The site on this TRASH domain-containing protein from Archaea posed a problem of mixed chemistry. Made mostly of loops, it set aromatic rings and cysteines beside small polar groups and charges of both signs. A binder had to cover the nonpolar surface while offering partners to any polar groups it shut away from water.

Target sequence: MKRNYDGCALCDATWGDYWREVEGERMFFCCSICADAFENMVKRVKKETGWGKIDSISIEGNYSRGRDCVATNGKEKVEFFFRHEDGIITEFRVKNQGTKPVP

Starting nanobody: QVQLQESGGGLVQAGGSLRLSCTTSGLTSNILELSWFRQAPGEEREFVGAINAFNGKTDYADSVKGRFTISRDNAKNTFYLQMNSLKTEDTAVYYCAAPVRHRDGGGRFKRYWGQGTQVTVSS

Co-folded model of the target and the binder:
Amino acid sequence: MKRNYDGCALCDATWGDYWREVEGERMFFCCSICADAFENMVKRVKKETGWGKIDSISIEGNYSRGRDCVATNGKEKVEFFFRHEDGIITEFRVKNQGTKPVP
Amino acid sequence: QVQLQESGGGLVQAGGSLRLSCTTSGLTSNILELSWFRQAPGEEREFVGAINAFNGKTDYADSVKGRFTISRDNAKNTFYLQMNSLKTEDTAVYYCAAPVRHRDGGGRFKRYWGQGTQVTVSS
């Protein structure tokens, strides 16, 4: 599972030194709030899709409006939207689910 | 421990322009993003746009895309909302807001709000 290498996997902040293992990968987060939000988002994706693993997630948007995301598992993709407060998911909507996009 | 103060609101004719400012003070280095919201009478507060504090990426509500632009002046700790091609439906109290990481580190984001500035667009 991959995210932008230039900062926190969720908010892009370059400060902090908070690491978590997510889906078997060690990921950088600026703080526990972003780490909790990301982990809870991953759990929610798995619950909604029935997937056993997630290969990658791309994240757009921001804290204030919420985030528009695409996750893939090697065969399928899901587009979804989520928000969080203090790491707790407050909105989660599946927008589309389909076949994996061609590389 | 962050203070936000909007300014620059007023009365403007439809089709005109107005620039709002949001001056920040306090623990401003911990600001995650700066966003603008608006609220018209009898309506809920509506997202207008945001700028990422780390990479400057902007995002806008569809109703204002192409007409509104968010920018910042790091030297002045000030963010701007440039509003062009104003319409009567843009009439609202405009608020700036900033989620800030709490000074205790790993705890909570606290969202700070300005007091608001009135923008009135007359036909």

All structures and outcomes here were computed, and none was checked by experiment. Residues are numbered sequentially along each chain, without an antibody numbering scheme, and every edit was to the binder.

In the starting model, the binder's CDR1 and CDR3 loops met target W15 and Y63, CDR2 reached target D12, E60 and R65, and the framework rested against target S64.

## Design 1: G106S, F109R

G106S with F109R appeared to impair predicted binding. In CDR3, G106 had only grazed target S32, whereas F109 had packed against target C31, I33, Y63 and H84. The variant could not be placed reliably. A charge probably suited that largely nonpolar patch poorly, although the edits were not separated. The start remained the working design.

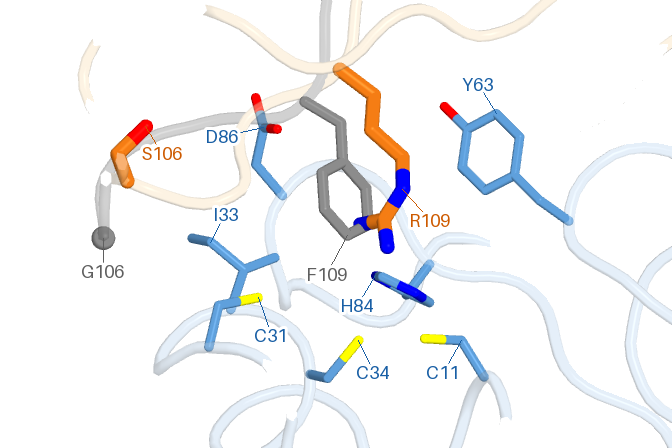
F109R and G106S near target C31, I33, Y63 and H84, with old side chains gray, new ones orange and target residues blue. Only one of the repeated predictions is pictured each time, with dashes for its possible hydrogen bonds; the text follows the consensus of the predictions, so the two can differ.

## Design 2: A50G, P99R, G106A, G107L

With A50G, P99R, G106A and G107L, the modelled complex seemed far more loosely bound, and the set was dropped. P99 had rested on target Y63, while the others had made only glancing contacts. No dependable pose emerged, but arginine and leucine may have crowded the CDR3 interface.

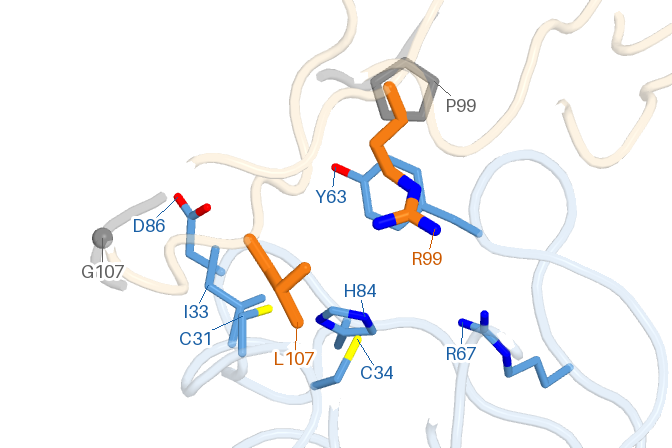
P99R and G107L overlaid on the earlier pose, near target I33, Y63 and D86.

## Design 3: E33W, N52L

E33W and N52L, in CDR1 and CDR2, strongly disfavored predicted binding and were discarded. Binder E33 had hydrogen-bonded to the backbone of target Y63 and S64 and to the serine side chain; N52 had brushed target C11 and D12. The new pose was uncertain, but tryptophan could not have reproduced a carboxylate's hydrogen bonds.

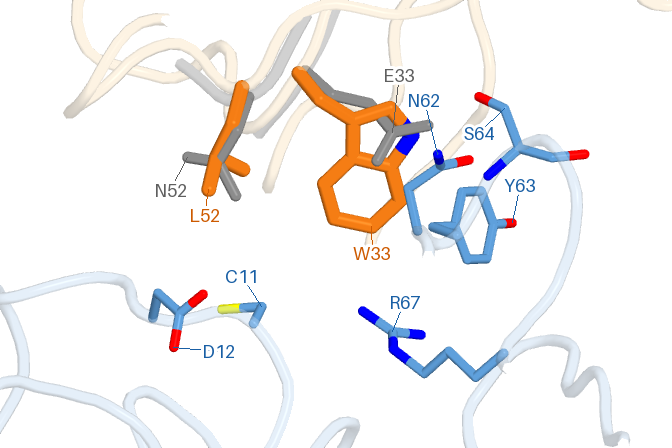
E33W and N52L overlaid on the earlier pose, near target C11, D12, Y63 and S64.

## Design 4: A50T

The change was A50T, and the predicted hold on the target became looser. Alanine, in CDR2, had just reached target N62. With no reliable pose, the contacts did not explain the loss, though a branched side chain may have lacked room. Alanine stayed.

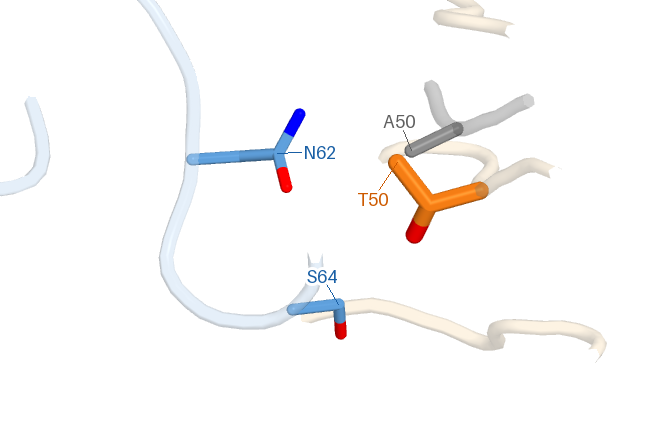
A50T beside target N62 and S64.

## Design 5: F54S, D59E, R108K, F109L

Probably, F54S, D59E, R108K and F109L left the modelled binder attached less tightly. F54 had covered target D12, A13 and W15, D59 had paired with target R65, and R108 had leaned on target D86. Removing the rings of F54 and F109 plausibly cost packing, but no pose could be trusted and no single edit blamed. None was kept.

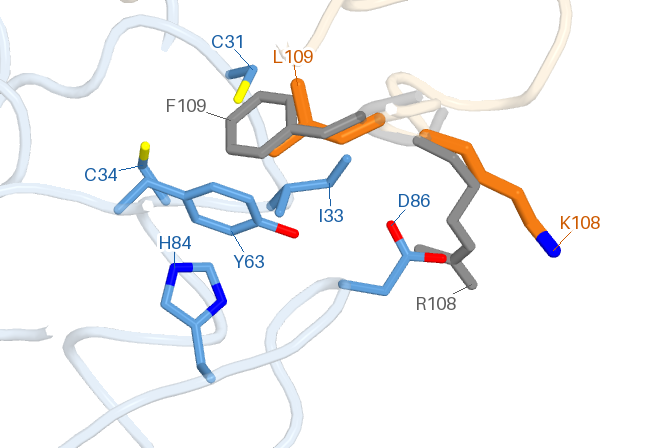
F109L and R108K near target I33, Y63, H84 and D86.

## Design 6: F54D

F54D appeared to weaken predicted binding and was rejected. The pose was unresolved, but aspartate, like serine before it, lacked the broad face that F54 had laid against target A13 and W15. It may also have repelled target D12.

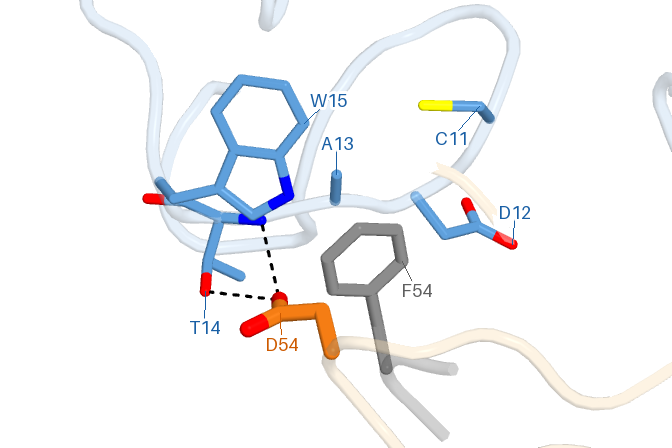
F54D beside target D12, A13 and W15.

## Design 7: P99V

With P99V, the modelled complex seemed more tightly bound. Valine packed against target Y63, as proline had, while the hydrogen bond to target S64 passed from binder S35 to R111. Releasing proline's backbone constraint may have let CDR3 settle while keeping a compact nonpolar contact. This became the working design.

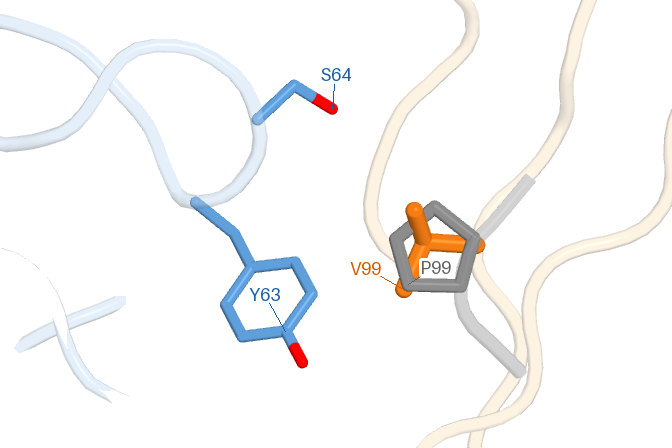
P99V beside target Y63 and S64.

## Design 8: R108H, K110Y

R108H and K110Y, both in CDR3, favored predicted binding. R108 had by now only skimmed target I33 and D86, whereas histidine packed against D86 and hydrogen-bonded to it. Position 110 made no lasting contact either way, and binder E33 lost its packing on target S64. The shorter, stiffer histidine offered a plausible explanation, though it was not tested alone. Both edits were carried forward.

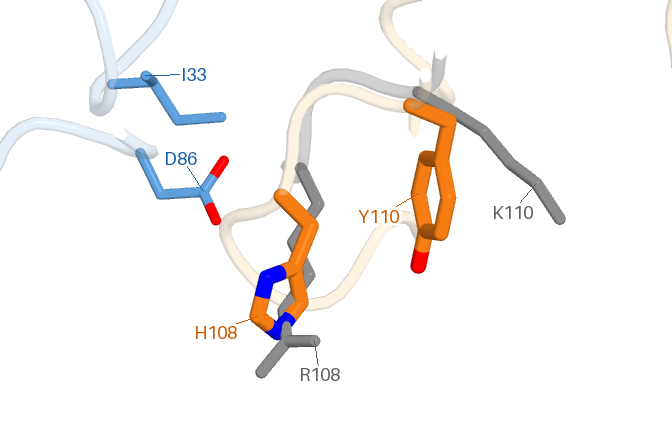
R108H and K110Y near target I33 and D86.

## Design 9: E33T, G107Y

The changes were E33T and G107Y, and the predicted hold became much looser, with no credible pose. Threonine was probably too short to make the hydrogen bonds of binder E33, while tyrosine added bulk where glycine had grazed target I33 and D86. Neither was retained.

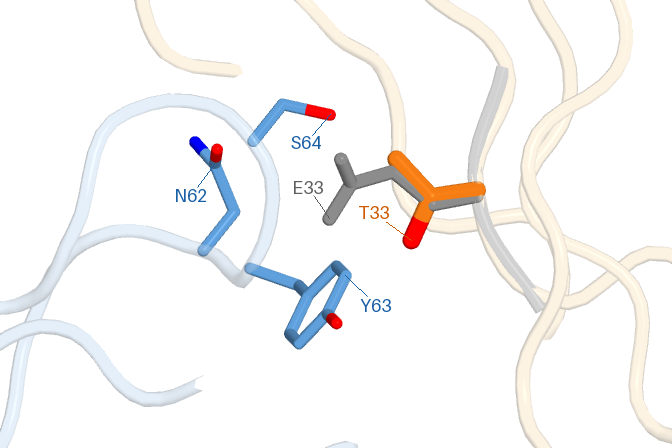
E33T overlaid on the earlier pose, beside target N62, Y63 and S64.

## Design 10: L32M, R101F, D104H, G107E

Probably, L32M, R101F, D104H and G107E left the modelled binder attached more tightly. In CDR1, L32 no longer had a steady contact, but methionine reached target C11 and W15. In CDR3, F101 kept arginine's packing on target W15 and C31 and added I33, a fitting set of partners for a nonpolar ring.

E107 hydrogen-bonded to the side chain and backbone of target S32 and packed on I33, both beyond what glycine had managed. Position 104 stayed clear of the target, and binder K57 regained its starting salt bridge to target E60. Credit could not be divided, and all these edits entered the working design.

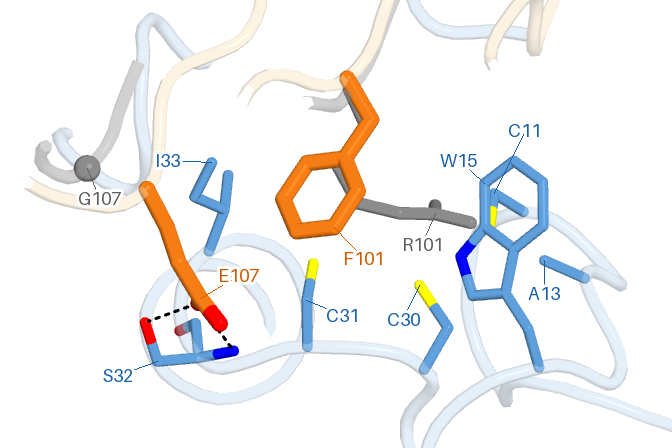
R101F and G107E near target W15, C31, S32 and I33.

## Design 11: A50K, K57T, R103L, E107K

A50K, K57T, R103L and E107K appeared to impair predicted binding severely and were dropped. R103 had had no steady partner, but the other edits removed the charge paired with target E60, reversed the charge beside target S32 and put a long lysine in place of A50. Any might have contributed, and the pose was unreliable.

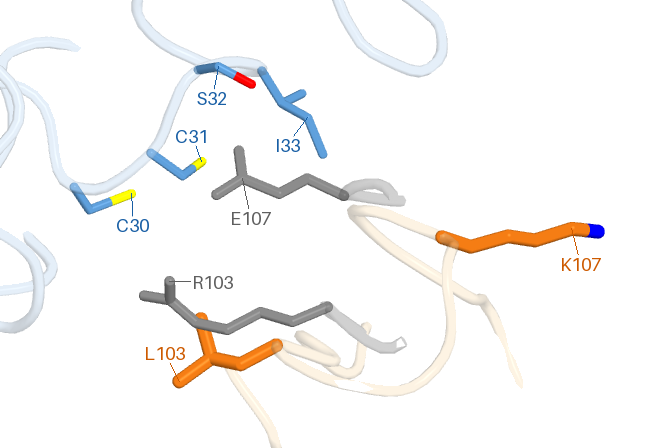
E107K and R103L overlaid on the earlier pose, near target C31, S32 and I33.

## Design 12: E33Q, K57I, D59E, E107K

With E33Q, K57I, D59E and E107K, the modelled complex seemed much more loosely bound and had no clear pose. Each edit altered a polar contact, with target S64, E60, R65 and S32 respectively. Glutamine kept the length of binder E33 without its charge, hinting that the carboxylate mattered, but the accompanying edits left that unproven. The working design stood.

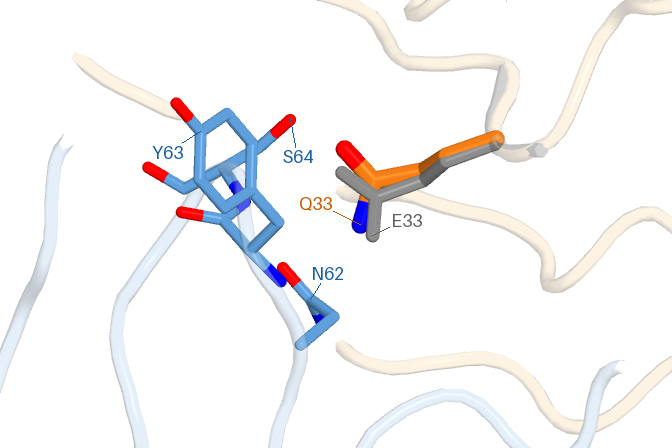
E33Q overlaid on the earlier pose, beside target N62, Y63 and S64.

## Design 13: D59I, F101Y

D59I and F101Y, in CDR2 and CDR3, had a roughly neutral influence on predicted binding and were not adopted. Isoleucine traded aspartate's hydrogen bond to target N62 and salt bridge to R65 for packing on G61 and R65. Tyrosine kept phenylalanine's contacts. Binder K57 also lost its salt bridge, and E107 its bond to the target backbone. These polar links therefore seemed dispensable here, perhaps because exposed charges are well satisfied by water.

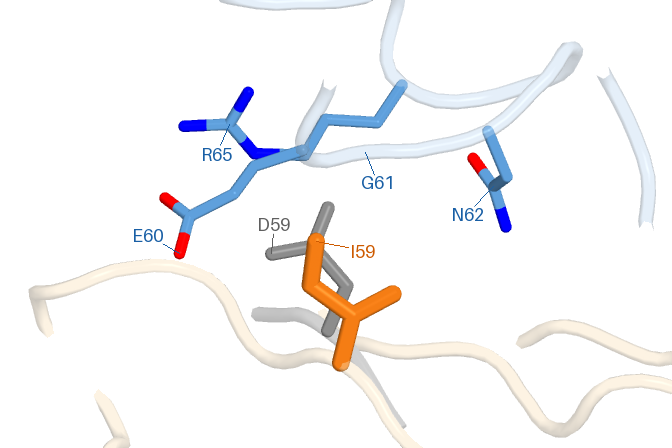
D59I among target E60, G61, N62 and R65.

## Design 14: S29V, K57R, V99M, F109K

The changes were S29V, K57R, V99M and F109K, and the predicted hold became far looser. Position 29 still grazed target W15, and M99 still packed on target Y63, but R57 lost the salt bridge to target E60. K109 merely brushed target I33 and C34, giving up phenylalanine's packing and its backbone hydrogen bond to target D86. That was the likeliest cause, though not isolated. The set was discarded.

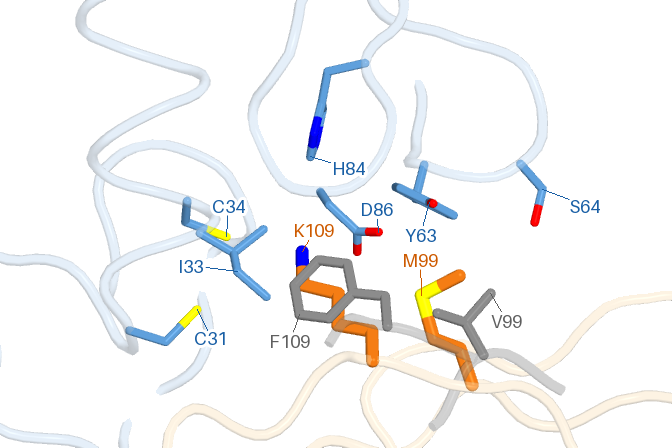
F109K and V99M near target I33, C34, Y63 and D86.

## Design 15: S29A, N55A, D59L, F101L

Probably, S29A, N55A, D59L and F101L left the modelled binder attached less tightly. A29 lost a faint contact with target W15, A55 lost the hydrogen bond to target D12, and L101 reached only W15. L59 packed much as isoleucine had. Binder K57 switched from target E60 to D12, and E107 gained contact with target C31, but M32 and F54 each lost some packing. The losses apparently outweighed the gains, and nothing was kept.

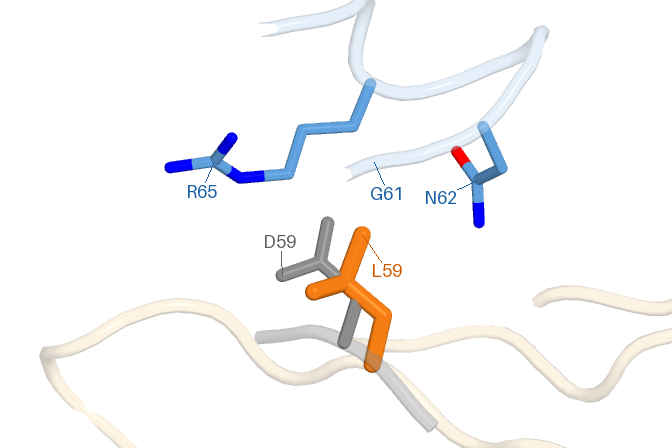
D59L beside target G61, N62 and R65.

## Design 16: F109V

F109V appeared to impair predicted binding and was rejected. Valine kept the backbone bond to target D86 and the packing on I33 and Y63, but missed C31, C34 and H84. Binder F101 also lost target I33. New polar links, from binder S35 to target S64 and R111 to target E85, evidently did not compensate. A small nonpolar side chain thus seemed insufficient here.

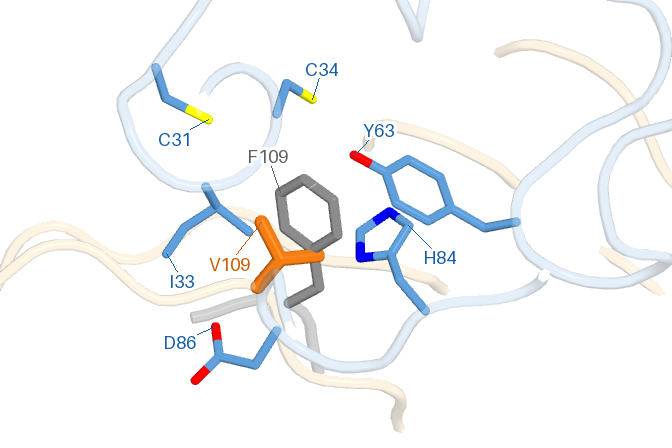
F109V among target C31, I33, C34, Y63, H84 and D86.

## What the predictions favored

Design 10 was the best overall, carrying L32M, P99V, R101F, D104H, G107E, R108H and K110Y. Its modelled interface was well defined, and it was predicted to bind far better than the start.

Final sequence: QVQLQESGGGLVQAGGSLRLSCTTSGLTSNIMELSWFRQAPGEEREFVGAINAFNGKTDYADSVKGRFTISRDNAKNTFYLQMNSLKTEDTAVYYCAAVVFHRHGGEHFYRYWGQGTQVTVSS

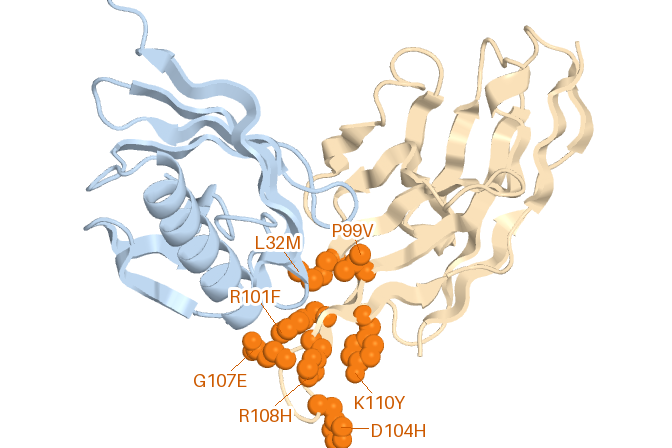
The whole final complex, with the target pale blue, the binder pale orange and side chains changed from the start as orange spheres.

The predictions favored aromatic cover for the target's nonpolar surface: binder F109 against C31, I33, C34, Y63 and H84, F54 against A13 and W15, and phenylalanine or tyrosine at 101 between W15 and I33. Single edits supported phenylalanine at 54 and 109, alanine at 50 and valine at 99, against target Y63.

On evidence from combined edits only, they also favored binder M32 by target W15 and well-placed hydrogen bonds: binder E33 to the target's Y63–S64 stretch, E107 to target S32 and H108 to target D86. The salt bridges from binder positions 57 and 59 looked more negotiable. The changes to avoid were shrinking or charging the rings at 54 and 109, enlarging position 50 and, less certainly, replacing the glutamates at 33 and 107.